The target is UPF0178 protein SAMN05421737_10767 from Shouchella.

Target sequence: MGTKRNQIVYVDADSCPVKEEIISLCETYECDVVFVCSYAHDLNAPAHIKIVQVDCHKEAVDLYILAAVKETDVCVTQDYGLASLLLMKGVYVVSPRGHRYDEKTMDEMLQSRYLSQKERRSGKKVRGGPKKFTAIERDRFKQNLASLLDGE

Starting binder: QSFREAFYEEFPGASRRRRRRFRPLADFYIDKLEEKLREFRRAIASGRSPRREAASILTLLAILAIILAAARQ

The two are predicted to dock like this:
Amino acid sequence: MGTKRNQIVYVDADSCPVKEEIISLCETYECDVVFVCSYAHDLNAPAHIKIVQVDCHKEAVDLYILAAVKETDVCVTQDYGLASLLLMKGVYVVSPRGHRYDEKTMDEMLQSRYLSQKERRSGKKVRGGPKKFTAIERDRFKQNLASLLDGE
Amino acid sequence: QSFREAFYEEFPGASRRRRRRFRPLADFYIDKLEEKLREFRRAIASGRSPRREAASILTLLAILAIILAAARQ
């Protein structure tokens, strides 16, 4: 008889728009969930949800999740740097916008974020601003996380 | 010598595939480190305590050490 650790869903909570969806899915699939945040703001969550507040800088979230995660765990984050770190440890990573991260695309995604930051520092106008989070993306996220938690 | 140059002298003579995998990730965090170092120097120059900047720098160094260790495997 083998011992099995419950799958944990780690959430980069500083800018996660799908917290309610994560909580609901983890109740359904009986997975533990841990919200990790670097901001001083209180998170509203049911009492059984673990909230970890780290130092008030973004990189502290990255380091905490890296140190805590196991290969069978899942992380929800929109940070491509953190996603790349977790992929090198073999952890499943999902964007709040619903896509899974994979090694094939991470170099391209990191480069794209670097170029956008460089353009802002050069004074160039960046059109469009942040993209609106859509109901389609929310549904895609729910489907992809459910598939991961179901073992698919 | 810059931190980037020193970091890459410790980067192993790994396969071309491993260098391609880890170099963009390392560059991403080195860029963050360099920006935070500039913020640290500005805090010192303006008479502010750079305590937050120092904590972020130490965290970034820990992350870069993890990347280096992974690249060496």

All structures and outcomes here come from calculation, not from measurements of binding.

Problem: What does I67->M do in binder helix 3?

Solution: Predicted affinity decreases. Both side chains touch target L85, but with methionine, binder I63 loses L85, F28 loses target G81 and S56 loses target H57. The more flexible side chain may unsettle this particular fit. The starting design remains the reference.

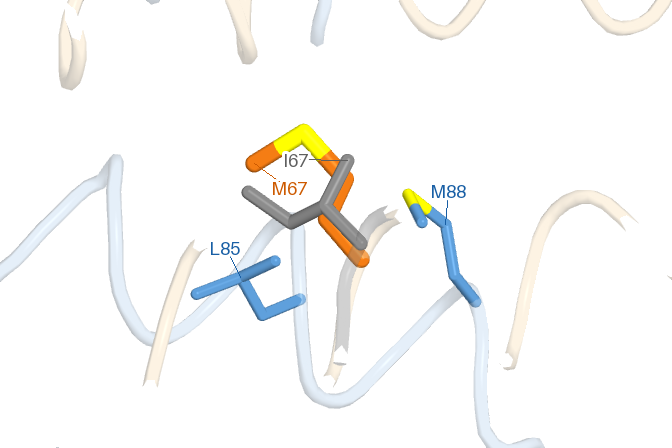
I67->M beside target L85 and M88, with the old side chain gray, the new one orange and target residues blue. Only one of the repeated predictions is pictured each time, with dashes for its possible hydrogen bonds; the discussion ignores those that don't recur across predictions.

Problem: How does F28->I/I67->K, spanning helices 2 and 3, compare?

Solution: It scores far below the reference, and the binder cannot be placed reliably. F28 originally rests against target G81, and I67 against target L85. Putting a charge beside that leucine is plausibly costly, but the lost ring could also matter.

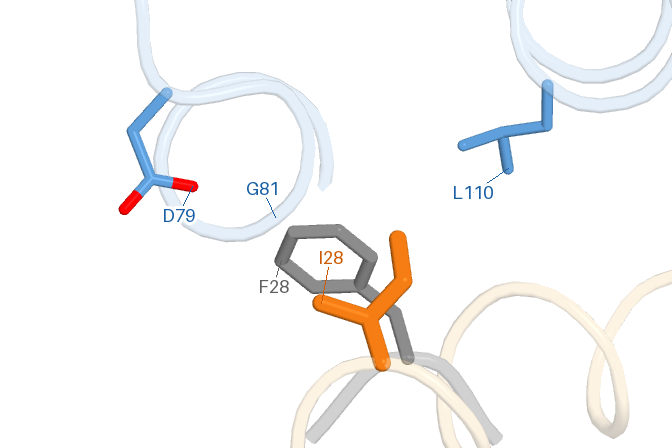
F28->I near target D79, G81 and L110.

Problem: What follows from R21->N/Y29->T in helix 2?

Solution: The calculation strongly disfavors it and finds no dependable binding arrangement. In the reference, R21 forms a salt bridge with target E103. Y29 touches target G81 and L85 and hydrogen-bonds to D62 and the L82 backbone. The shorter replacements probably cannot reach these partners.

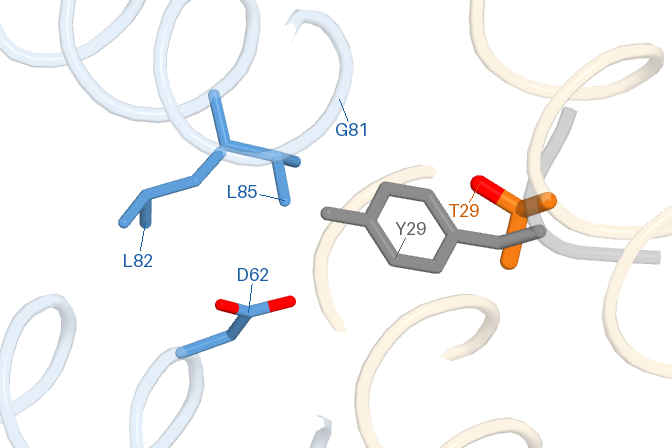
Y29->T near target D62, G81, L82 and L85.

Problem: How does Y29->L/E35->S fare in the same helix?

Solution: Predicted affinity decreases sharply, and the binder's placement is again uncertain. Leucine is hydrophobic but cannot make the tyrosine's hydrogen bonds. Since E35 only grazes target R121, losing Y29 is the likelier cause, though neither substitution is tested alone.

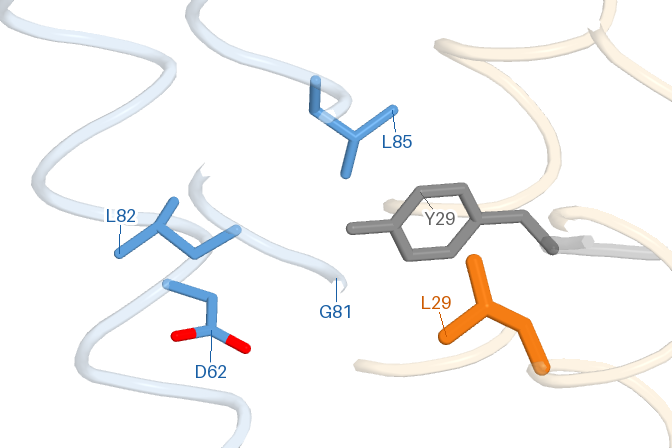
Y29->L near target D62, G81, L82 and L85.

Problem: What is the effect of A62->I/I63->H in helix 3?

Solution: The modelled interface deteriorates. Binder I62 touches target L63, as alanine does, while H63 retains target L85 and adds D62. However, binder Y29 loses its hydrogen bond to D62, and A70 loses target M88. Extra bulk or polarity may be displacing these contacts.

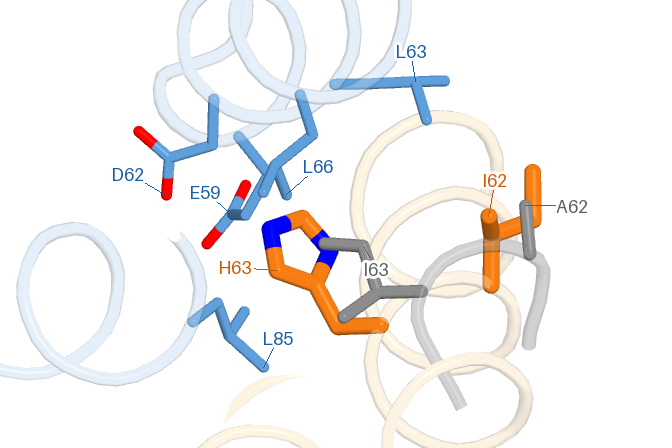
A62->I/I63->H with target E59, D62, L63, L66 and L85.

Problem: How does E35->M/I63->K, in helices 2 and 3, score?

Solution: It scores below the reference. M35 makes no lasting contact. K63 keeps target L85, reaches L66 and forms a salt bridge with D62, but binder Y29 loses its bond to that aspartate and T59 its bond to target H57. The new ion pair may compete with existing interactions.

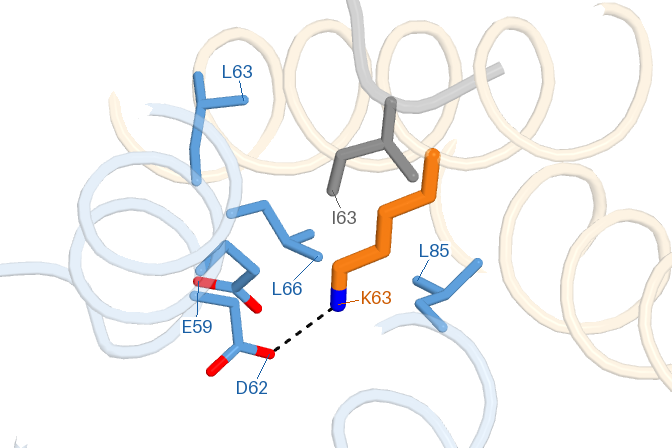
I63->K with target E59, D62, L63, L66 and L85.

Problem: What happens with F22->L/P24->T in helix 2?

Solution: Predicted affinity increases, and this variant becomes the reference. L22 preserves the contact with target M88. Where proline only brushes target L110, T24 lies against it and hydrogen-bonds to Q111. Binder R17 gains a salt bridge with target D107 and R18 reaches M88, although F28 leaves G81 and Y29 leaves L85. Removing proline may regularize the helix, but the two substitutions cannot be credited separately.

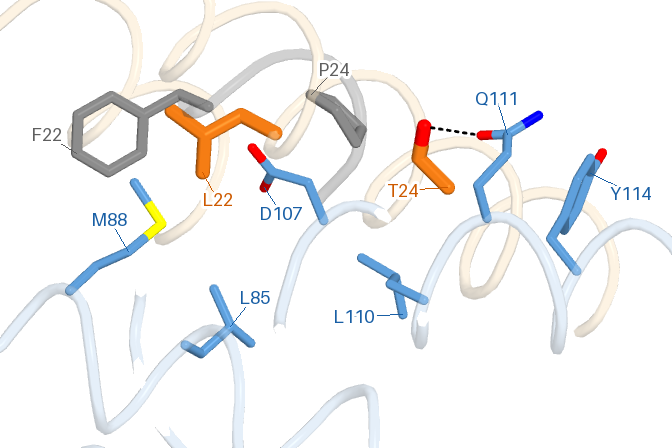
F22->L/P24->T with target L85, M88, D107, L110, Q111 and Y114.

Problem: What does K32->E/I63->V do across helices 2 and 3?

Solution: It is expected to hurt. Binder K32 pairs with target E59, whereas E32 brings a like charge close to it, despite forming a salt bridge with target R121. The smaller V63 keeps target L63 but loses E59. Repulsion and reduced packing are both plausible costs.

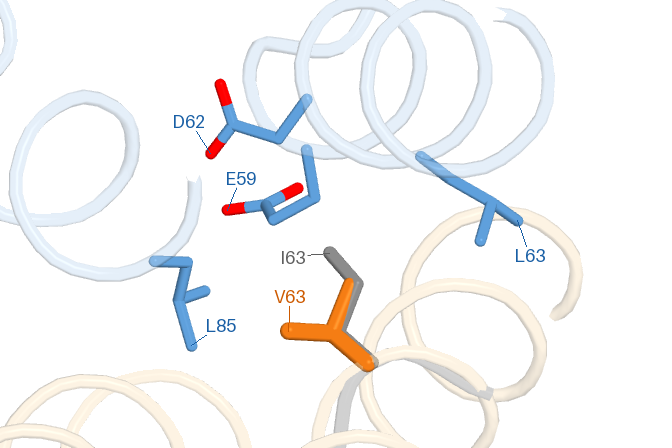
I63->V with target E59, D62, L63 and L85.

Problem: How does D27->N/L37->I in helix 2 compare?

Solution: Predicted affinity is about the same, so the reference stays. Binder residue 27 touches target Y114 with or without its charge, and neither side chain at 37 holds a steady contact. Both positions appear to tolerate these conservative substitutions.

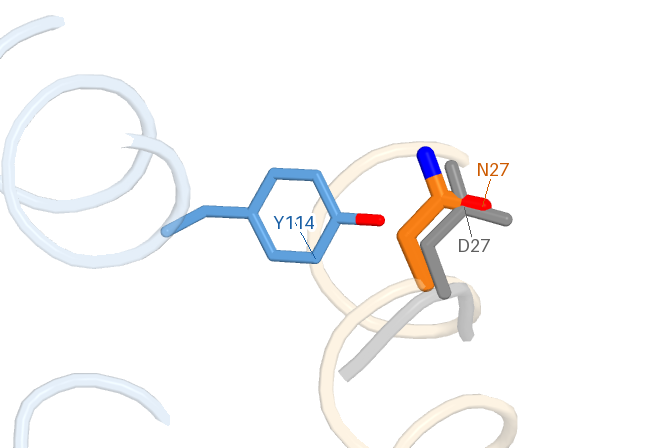
D27->N beside target Y114.

Problem: What comes of F28->L/I63->K in helices 2 and 3?

Solution: The calculation disfavors it. Binder F28 now lies against target Y114 and Q117; leucine keeps Y114 and makes a backbone hydrogen bond to Q117. K63 trades packing against target E59 and L63 for a salt bridge with D62, and binder Y29 again loses its bond to D62. The repetition casts suspicion on lysine without isolating it.

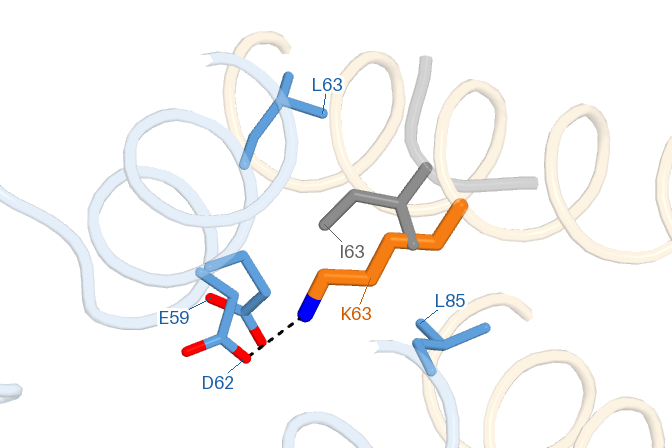
I63->K with target E59, D62, L63 and L85.

Problem: What does R21->M alone do in helix 2?

Solution: The modelled interface is about as good, and the reference is kept. Methionine retains contact with target M88, M106 and D107 but gives up arginine's salt bridges to E103 and D107. Binder R20 takes up a bridge with D107. Here, packing and a neighboring charge seem able to stand in for the arginine.

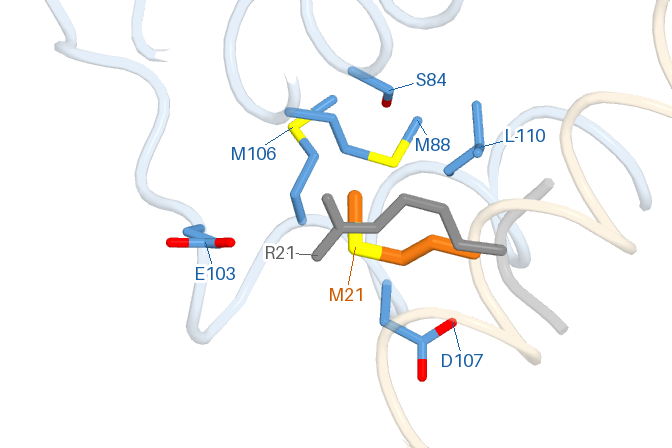
R21->M with target S84, M88, E103, M106, D107 and L110.

Problem: How does R17->K/R18->K in helix 2 fare?

Solution: It scores level with the reference and is not adopted. K18 touches target M88 as arginine does. K17 only grazes target D107, giving up that salt bridge and a hydrogen bond to the E103 backbone, which suggests these interactions are dispensable.

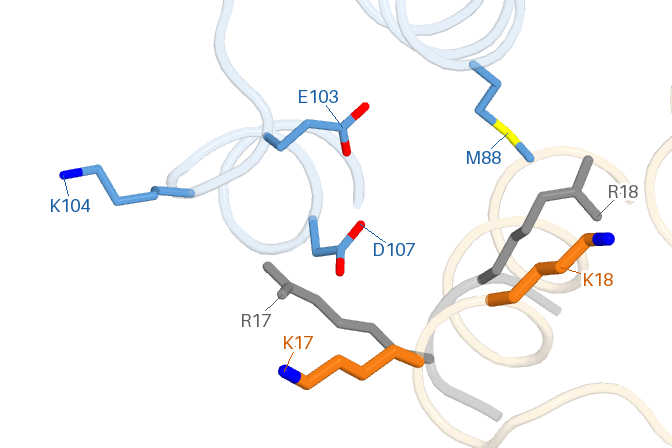
R17->K/R18->K with target M88, E103, K104 and D107.

Problem: What is the effect of A70->L near the end of helix 3?

Solution: It is favored by the calculation and becomes the reference. Alanine makes no steady contact in this background, while leucine reaches target K89. The longer side chain probably extends the interface by covering the lysine's hydrocarbon stem.

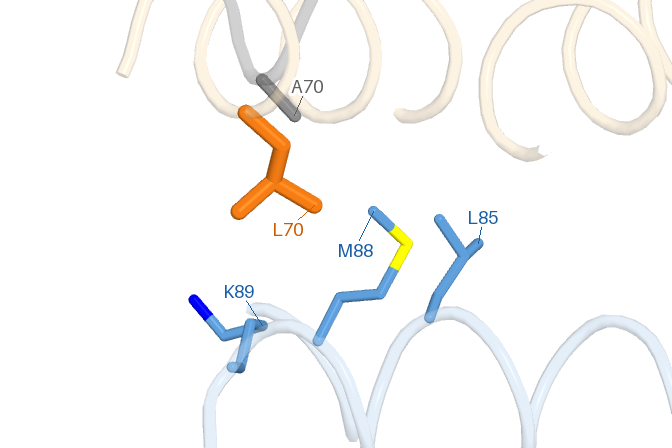
A70->L with target L85, M88 and K89.

Problem: What does I67->M do in the current reference?

Solution: Predicted affinity is essentially unchanged, so I67 stays. Methionine again keeps target L85, while binder I63 gains target L66 and L70 gains M88. Its earlier penalty therefore seems to depend on the surrounding design.

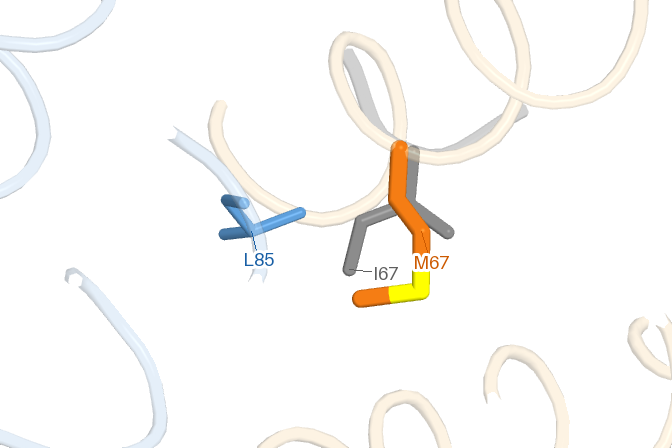
I67->M beside target L85.

Problem: How does L25->F/T59->L, in helices 2 and 3, score?

Solution: It scores far below the reference. F25 retains target G81, L85 and L110 but loses S84. Binder L59 cannot make threonine's hydrogen bond to target H57, and exchanges target L63 for A60. Binder D27 and D31 also lose target Y114. The larger side chains may shift the helices, though either could be responsible.

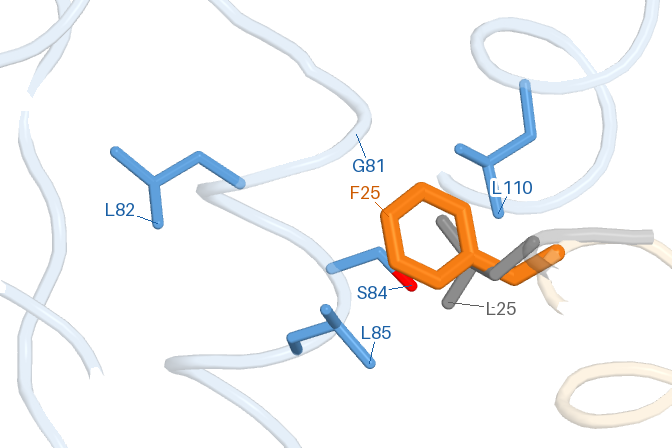
L25->F with target G81, L82, S84, L85 and L110.

Problem: What follows from R21->M/S56->H in helices 2 and 3?

Solution: The modelled interface improves, making this the reference. M21 lies against target M88, E103, M106, D107 and L110, and binder R20 again bridges to D107. Serine at 56 simply touches target H57, while histidine also hydrogen-bonds to H57 and E59. Because R21->M alone is neutral in an earlier background, histidine is the likelier contributor, though it is never tested alone.

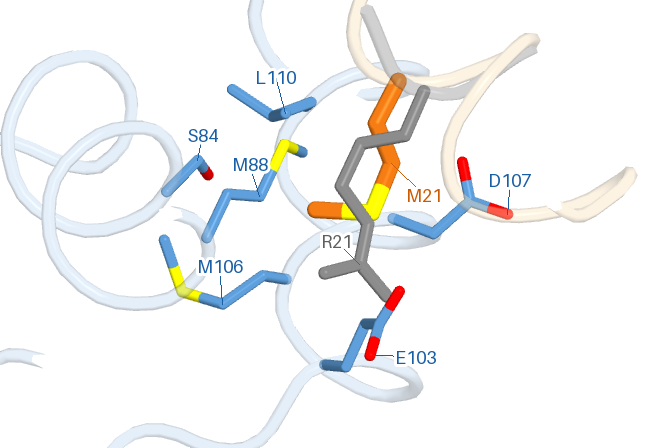
R21->M with target S84, M88, E103, M106, D107 and L110.

Problem: What happens with F28->M/E34->D in helix 2?

Solution: Predicted affinity stays about level, and the reference stands. M28 keeps target Y114 and exchanges Q117 for L110, while binder residue 34 has no lasting contact in either form. An aromatic ring at 28 appears unnecessary here.

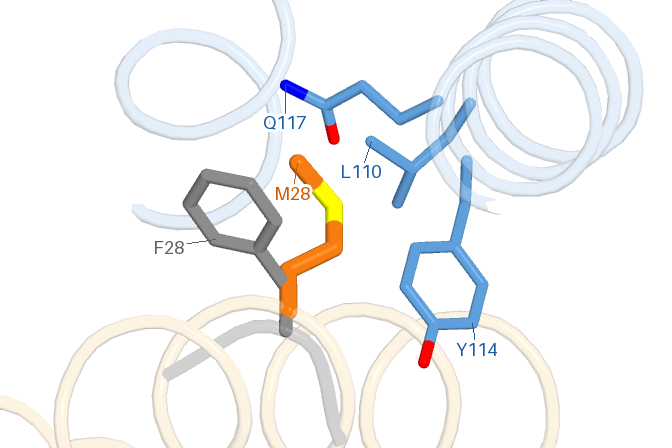
F28->M with target L110, Y114 and Q117.

The best design carries R21->M/F22->L/P24->T/S56->H/A70->L. It scores far above the start, and its interface is predicted with confidence.

Final binder: QSFREAFYEEFPGASRRRRRMLRTLADFYIDKLEEKLREFRRAIASGRSPRREAAHILTLLAILAIILALARQ

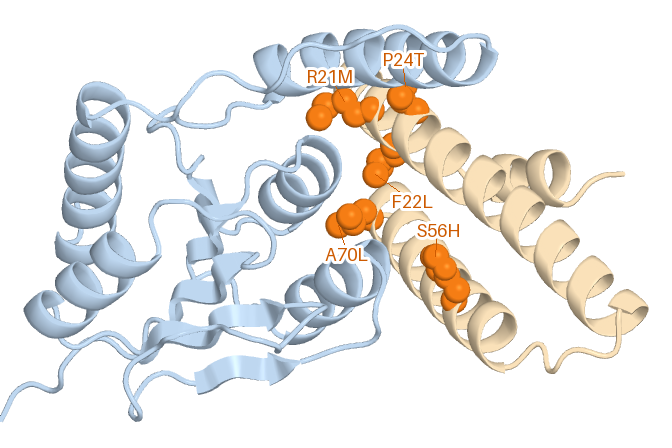
The whole final complex, with the target pale blue, the binder pale orange and side chains that differ from the start as orange spheres.

The predictions favor a binder that covers target L85, M88, M106 and L110 with aliphatic side chains: methionine or arginine's long stem at binder position 21, leucine at 22 and 25, and isoleucine at 67. Leucine at 70 extends this surface to target K89. Target Q111 and Y114 suit threonine at 24, with phenylalanine or methionine at 28. Around target H57, E59 and L63, the favored binder residues are hydrogen-bonding H56, small polar T59, positive K32 and hydrophobic I63. Arginines at 17, 18 and 20 complement the region around target E103 and D107, though individual salt bridges there appear replaceable.

The calculations argue against replacing binder Y29, putting lysine at 67, histidine, lysine or valine at 63, or an acid at 32, and against enlarging 25 and 59 together. Each warning comes from paired substitutions, so individual blame is uncertain. A new salt bridge is not enough to raise predicted affinity when the surrounding packing and hydrogen bonds suffer.